# Editing a minibinder against a DCL family protein

The target is a DCL family protein from Hyphomicrobiales.

Target sequence: MARRQDIVIGSEVFTTQAEARARFRSILYKYRLGETIDAADAQFMTLALQRHPEAATKIGSGIQSFQVRAADFGTRCFWVNRVDGTSEKFSFNACYKPASNK

Starting binder sequence: SPYEEEYAKNPERAYREIMREAREFRRLKREGRLAGLRERARELGRKAYALYQVVVRLRLSARMAADLSELIRELEAFLN

All structures and binding effects described here are computed, not measured.

## R73E+N80Q

The predicted outcome of R73E+N80Q is a loss of binding relative to the starting design, our baseline until a candidate beats it. The binder's R73, on helix 4, sits near the target's like-charged R25, so glutamate looks sensible there. Its terminal N80 hydrogen-bonds to target D72, rests against K89 and makes backbone hydrogen bonds with H52 and K58. A longer glutamine may disturb that fit, but the candidate has no reliable pose to inspect.

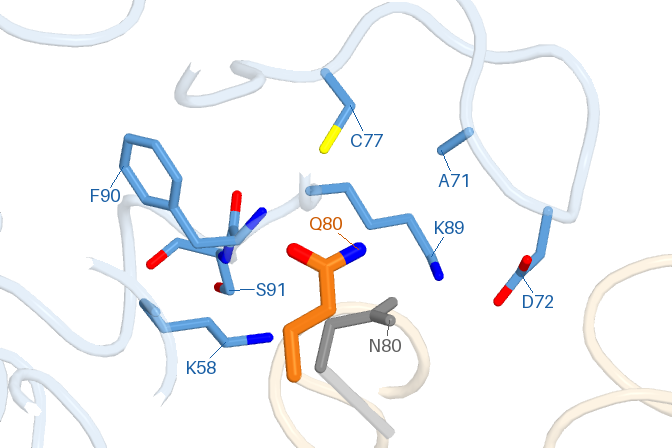
N80Q near target K58, D72 and K89, with the old side chain gray, the new one orange and target residues blue. These views use one predicted model apiece and draw its polar contacts as dashes; a bond that most other predictions lack is treated as absent in the text.

## E70Y+E76W+N80Y

The E70Y+E76W+N80Y variant's modelled affinity is seemingly lower than the baseline's. Aromatic rings replace three polar binder residues: E70, which forms a salt bridge with target R21, E76, which hydrogen-bonds to target T75, and N80. Lost polar contacts or added bulk could be responsible, though the rings cannot be placed with confidence.

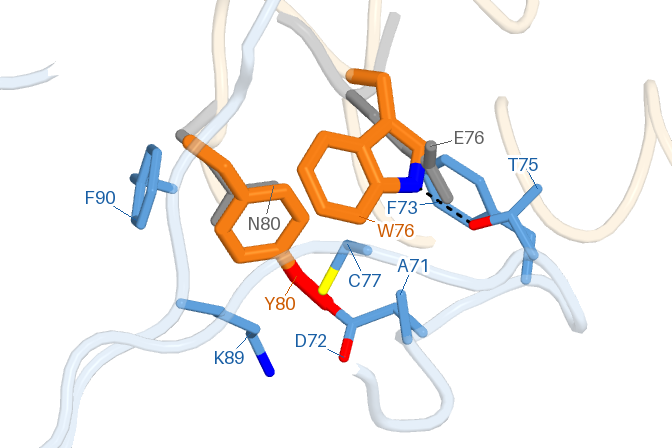
N80Y and E76W beside target D72, F73, T75 and K89.

## K29L+E76H

K29L+E76H likely makes the binder neither tighter nor looser in the prediction. On binder helix 2, position 29 loses only a glancing contact with target S100. H76 trades the glutamate's contacts for packing against target T75, C77 and S91, suggesting some tolerance here. The baseline stays.

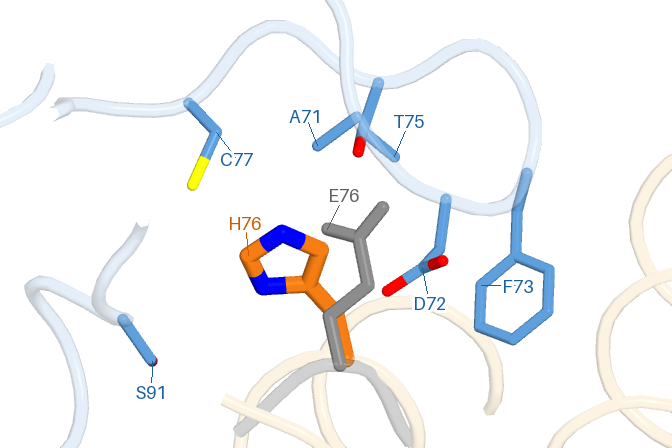
E76H among target F73, T75, C77 and S91.

## K29E+L75I

The modelled complex with the K29E+L75I variant holds about as tightly as the baseline, so neither edit is kept. The binder's E29 finds no lasting partner. On helix 4, I75 sits more fully against target F73 than leucine did, with no evident net benefit.

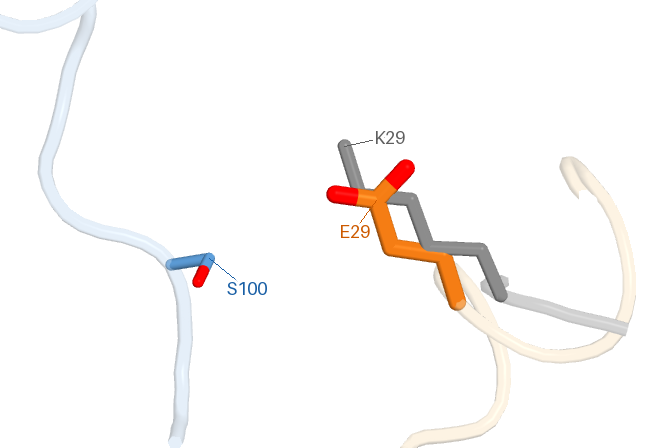
K29E near target S100.

## G45L+A77H

Introducing G45L+A77H lowers the binder's predicted affinity. Its G45, on helix 3, grazes target F73, while its A77, on helix 4, grazes target S91 and N93. Larger side chains may crowd these spots, but no dependable pose emerges to confirm it.

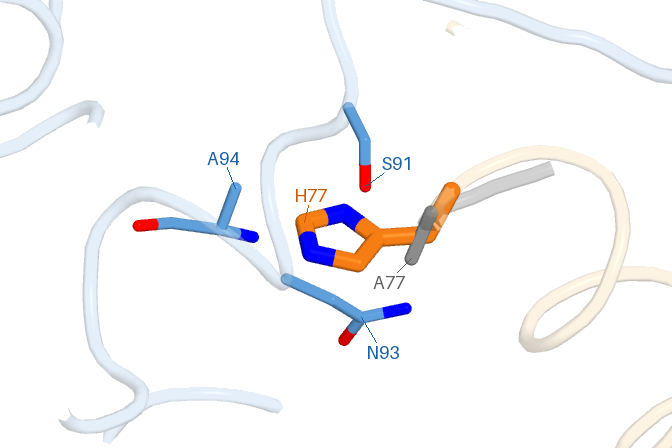
A77H, laid onto the baseline's pose, near target S91, N93 and A94.

## Y49V+N80V

The Y49V+N80V variant is expected to lose affinity. In the baseline, Y49 on helix 3 lies against target F73. Valine offers less reach there and, at position 80, has no side-chain hydrogen bond to give target D72. Either could matter, as the new binding geometry is uncertain.

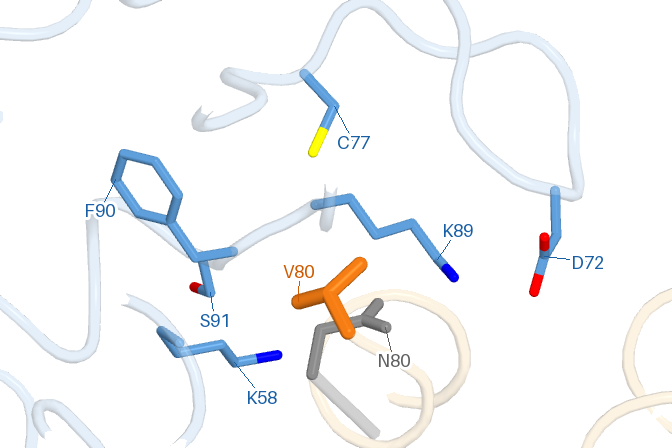
N80V beside target K58, D72 and K89.

## Y49H+E70D+N80E

The computed outcome of Y49H+E70D+N80E is a loss of binding. The edits shrink the ring facing target F73, shorten the acid paired with target R21 and would put a negative charge beside target D72. All are plausible costs, though none can be checked without a trustworthy pose.

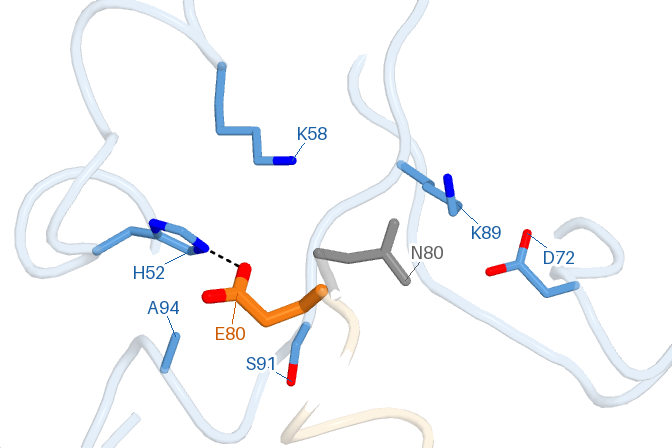
N80E near target H52, K58, D72 and K89.

## I72R+R73E

Seemingly, the I72R+R73E variant's predicted affinity is far higher than the baseline's. On helix 4, R72 preserves isoleucine's packing against target F73 and adds a hydrogen bond to that residue's backbone. Arginine suits the double job, having a greasy stem and a polar tip. Next door, the binder's E73 turns repulsion from target R25 into a salt bridge.

The binder's L75 also settles against target F73 as E76 eases away. The credit cannot be divided between the edits, and both enter the baseline.

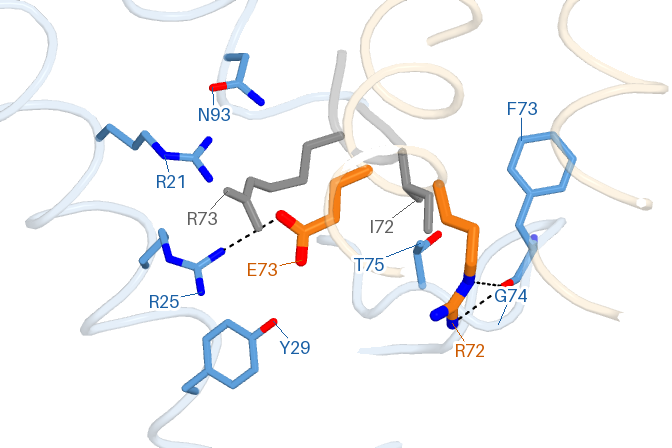
I72R and R73E with target R21, R25, F73 and G74.

## A41G+E73D+E76A

A41G+E73D+E76A likely makes a tighter binder, according to the prediction. The binder's A76 packs against target F73, which the glutamate had only been brushing. Shedding a poorly paired charge may help. The other contacts explain little: G41 on helix 3 remains marginal, and D73 loses the salt bridge to target R25. All three edits carry forward.

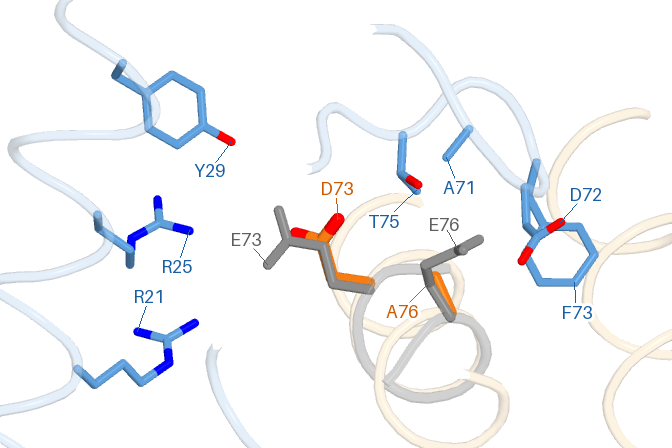
E76A and E73D near target R25, F73 and T75.

## R46E+A76H

The complex with the R46E+A76H variant is predicted to hold far less tightly than the baseline. E46, on binder helix 3, now presses against target F73, and H76 spreads across target F73, T75, C77 and S91. Meanwhile, the binder's R72 loses its hydrogen bond to the target backbone. That loss, or an acid against a nonpolar ring, may outweigh the extra packing.

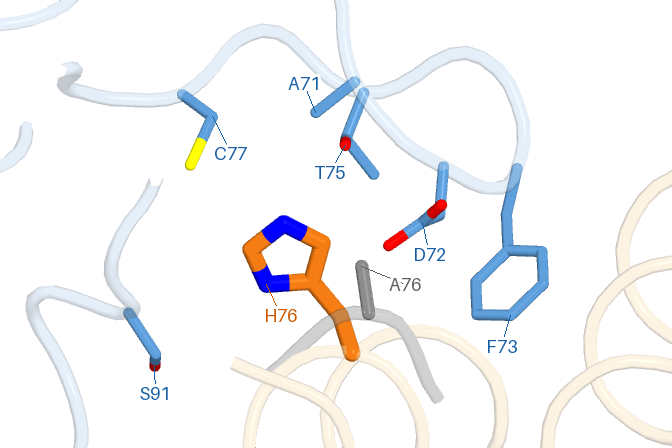
A76H among target F73, T75, C77 and S91.

## R46V+R72H+N80W

Introducing R46V+R72H+N80W sharply lowers computed affinity. The binder's R46 is peripheral, but R72 bonds to the backbone of target F73, and N80 by now also engages target F90 and S91. Histidine lacks arginine's reach, and tryptophan is much bulkier than asparagine. Both anchors may fail, consistent with the lack of a settled pose.

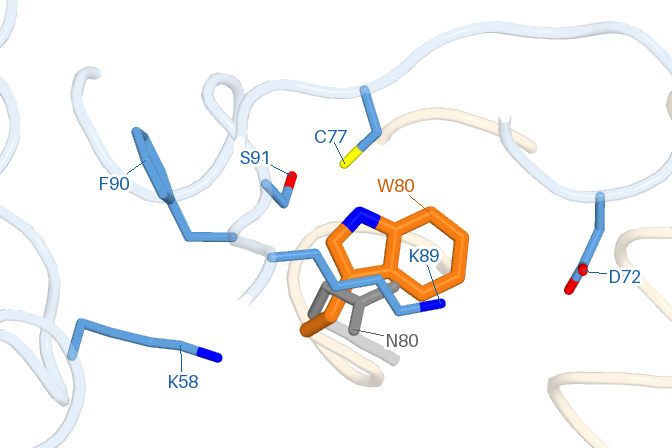
N80W beside target D72, K89, F90 and S91.

## A77L+L79K

The A77L+L79K variant is expected to lose a great deal of affinity. Lysine puts a charge where the binder's L79 makes hydrophobic contact with target F73, while L77 would bring greasy bulk to the target's polar S91 and N93. Both look mismatched, although the candidate's placement is unresolved.

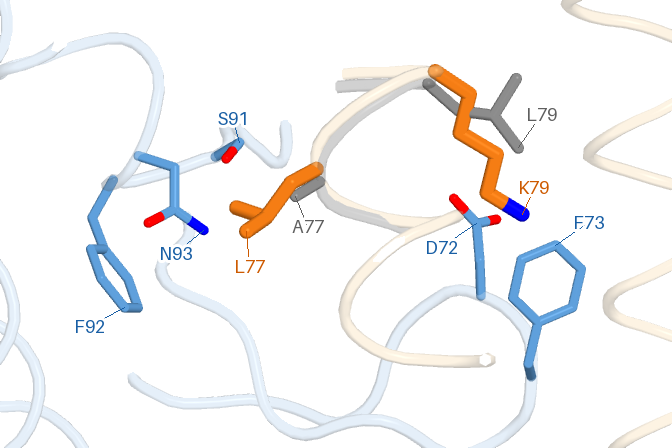
L79K and A77L, laid onto the baseline's pose, near target F73, S91 and N93.

## Y49L+A76W

The predicted outcome of Y49L+A76W is a large loss of binding. The binder's Y49 covers target F73 and G74, and A76 also meets F73. Removing one ring and inserting a larger one elsewhere may spoil the fit around that phenylalanine, but no convincing complex shows how.

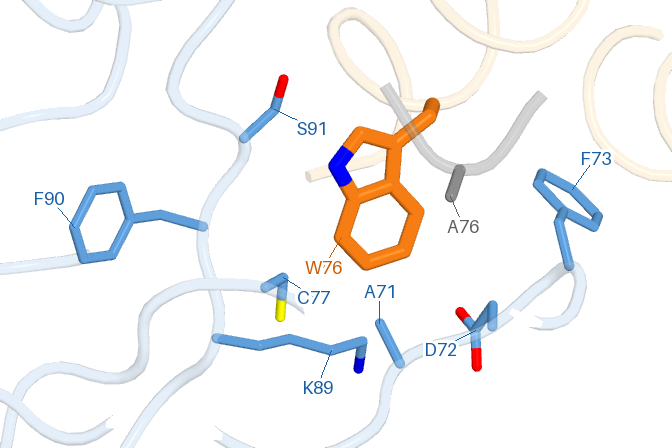
A76W near target D72, F73 and C77.

## L75M+N80H

The L75M+N80H variant's modelled affinity appears far lower than the baseline's. The binder's M75 still meets target F73. H80 keeps a hydrogen bond to target D72 but loses the backbone hydrogen bonds with target H52, K58 and S91, making the terminus the likelier culprit.

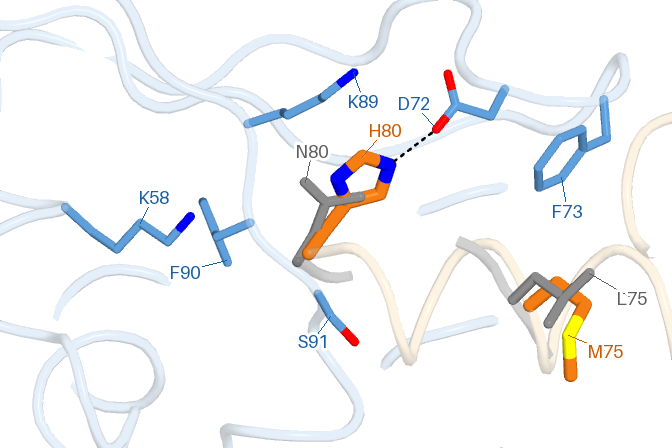
N80H and L75M with target K58, D72, F73 and S91.

## D73E+A76H

D73E+A76H likely leaves predicted binding neither tighter nor looser. The binder's longer E73 forms salt bridges with target R21 and R25, while position 76 leaves target F73 for T75 and C77. These changes may offset each other, or each may matter little. Neither is kept.

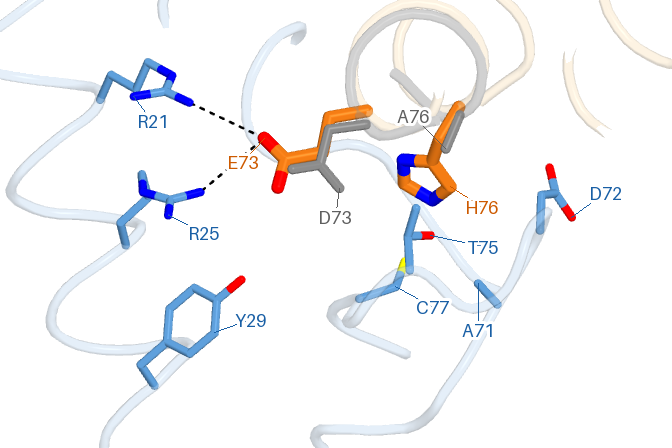
A76H and D73E near target R21, R25, T75 and C77.

## R46F+Y49F+N80L

The computed complex with the R46F+Y49F+N80L variant is much looser than the baseline. Both new phenylalanines contact target F73, and salt bridges to target R21 and R25 appear elsewhere. However, the binder's L80 offers only packing in place of asparagine's hydrogen bonds. The added contacts apparently cannot make up for that network.

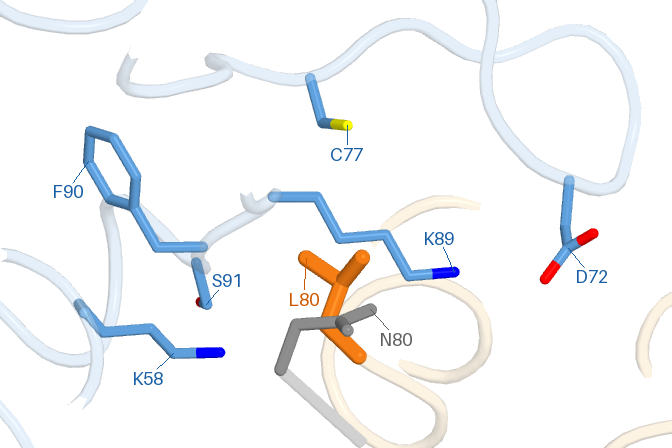
N80L beside target D72, C77, K89 and S91.

## K29H+R42M+A76R

Introducing K29H+R42M+A76R greatly lowers predicted affinity. Binder position 29 loses a faint contact with target K102, and position 42, on helix 3, still only skims target F73. The binder's R76 gives up F73 to hydrogen-bond with target T75 and lean on C77. These contacts do not explain so large a drop.

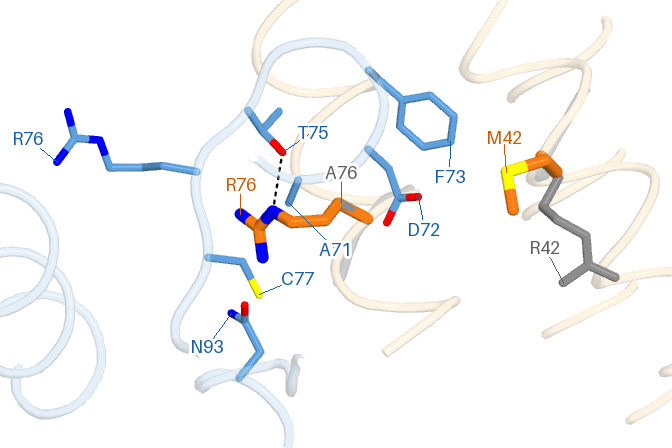
A76R and R42M near target F73, T75 and C77.

## A76R+A77D

The A76R+A77D variant is expected to gain affinity. The binder's R76 lies along target D72, T75 and C77 and hydrogen-bonds to the backbone of the target's own R76. The binder's D77 hydrogen-bonds to target S91 and N93, polar partners that alanine hardly reached. Its R72 also adds a bond to the backbone of target G74.

Both edits join the baseline. Since A76R also appears in the previous candidate, its value may depend on the edits that accompany it.

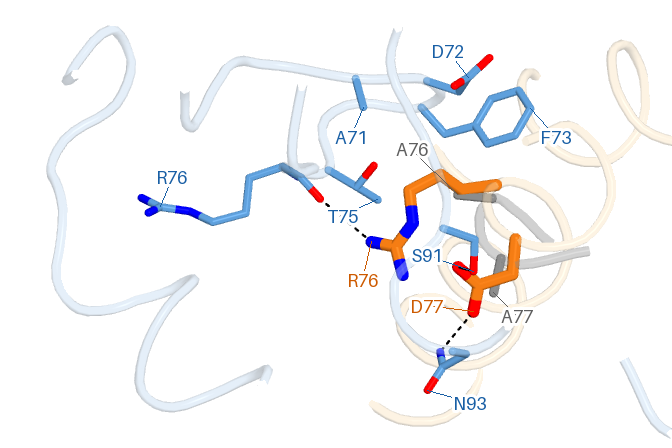
A76R and A77D with target D72, T75, R76, S91 and N93.

## G45F+D77S

The modelled outcome of G45F+D77S is a large loss of binding. Serine is shorter than aspartate and may not span target S91 and N93, while a ring at binder position 45 may crowd target F73. Without a reliable pose, the cause remains open.

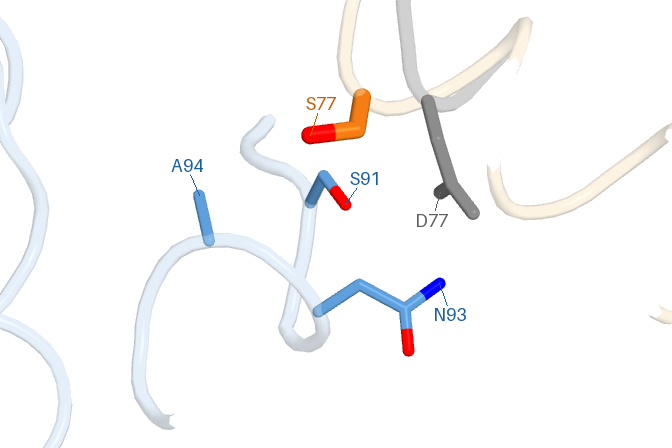
D77S near target S91, N93 and A94.

## The final design: A41G+I72R+R73D+E76R+A77D

The best design overall is the A76R+A77D candidate, which is predicted to bind far better than the start and has a confidently modelled interface.

Final sequence: SPYEEEYAKNPERAYREIMREAREFRRLKREGRLAGLRERGRELGRKAYALYQVVVRLRLSARMAADLSELRDELRDFLN

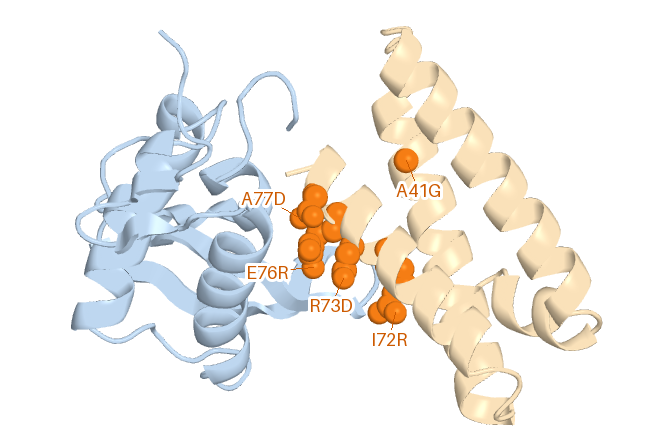
The final complex, with the target pale blue, the binder pale orange and side chains that differ from the start as orange spheres.

## What this target wants

The predictions favor a binder that surrounds target F73 with aromatic and aliphatic surface, supplied here by Y49, L75, L79 and R72. Arginine at 72 also reaches the target backbone with hydrogen bonds. Farther along helix 4, they favor arginine at 76 together with aspartate at 77, which engages target S91 and N93. They also favor a terminal asparagine at 80, bonded to target H52, K58 and D72.

Every candidate that replaces the binder's N80 or Y49, or enlarges G45, loses predicted affinity, though always alongside other edits. With the same caveat, the predictions discourage tryptophan at 76, bulky residues at 77 and lysine at 79. An acid at binder position 73 avoids repelling target R25, but extra salt bridges there bring no assured gain, and seem a poor trade for the hydrogen bonds at the terminus.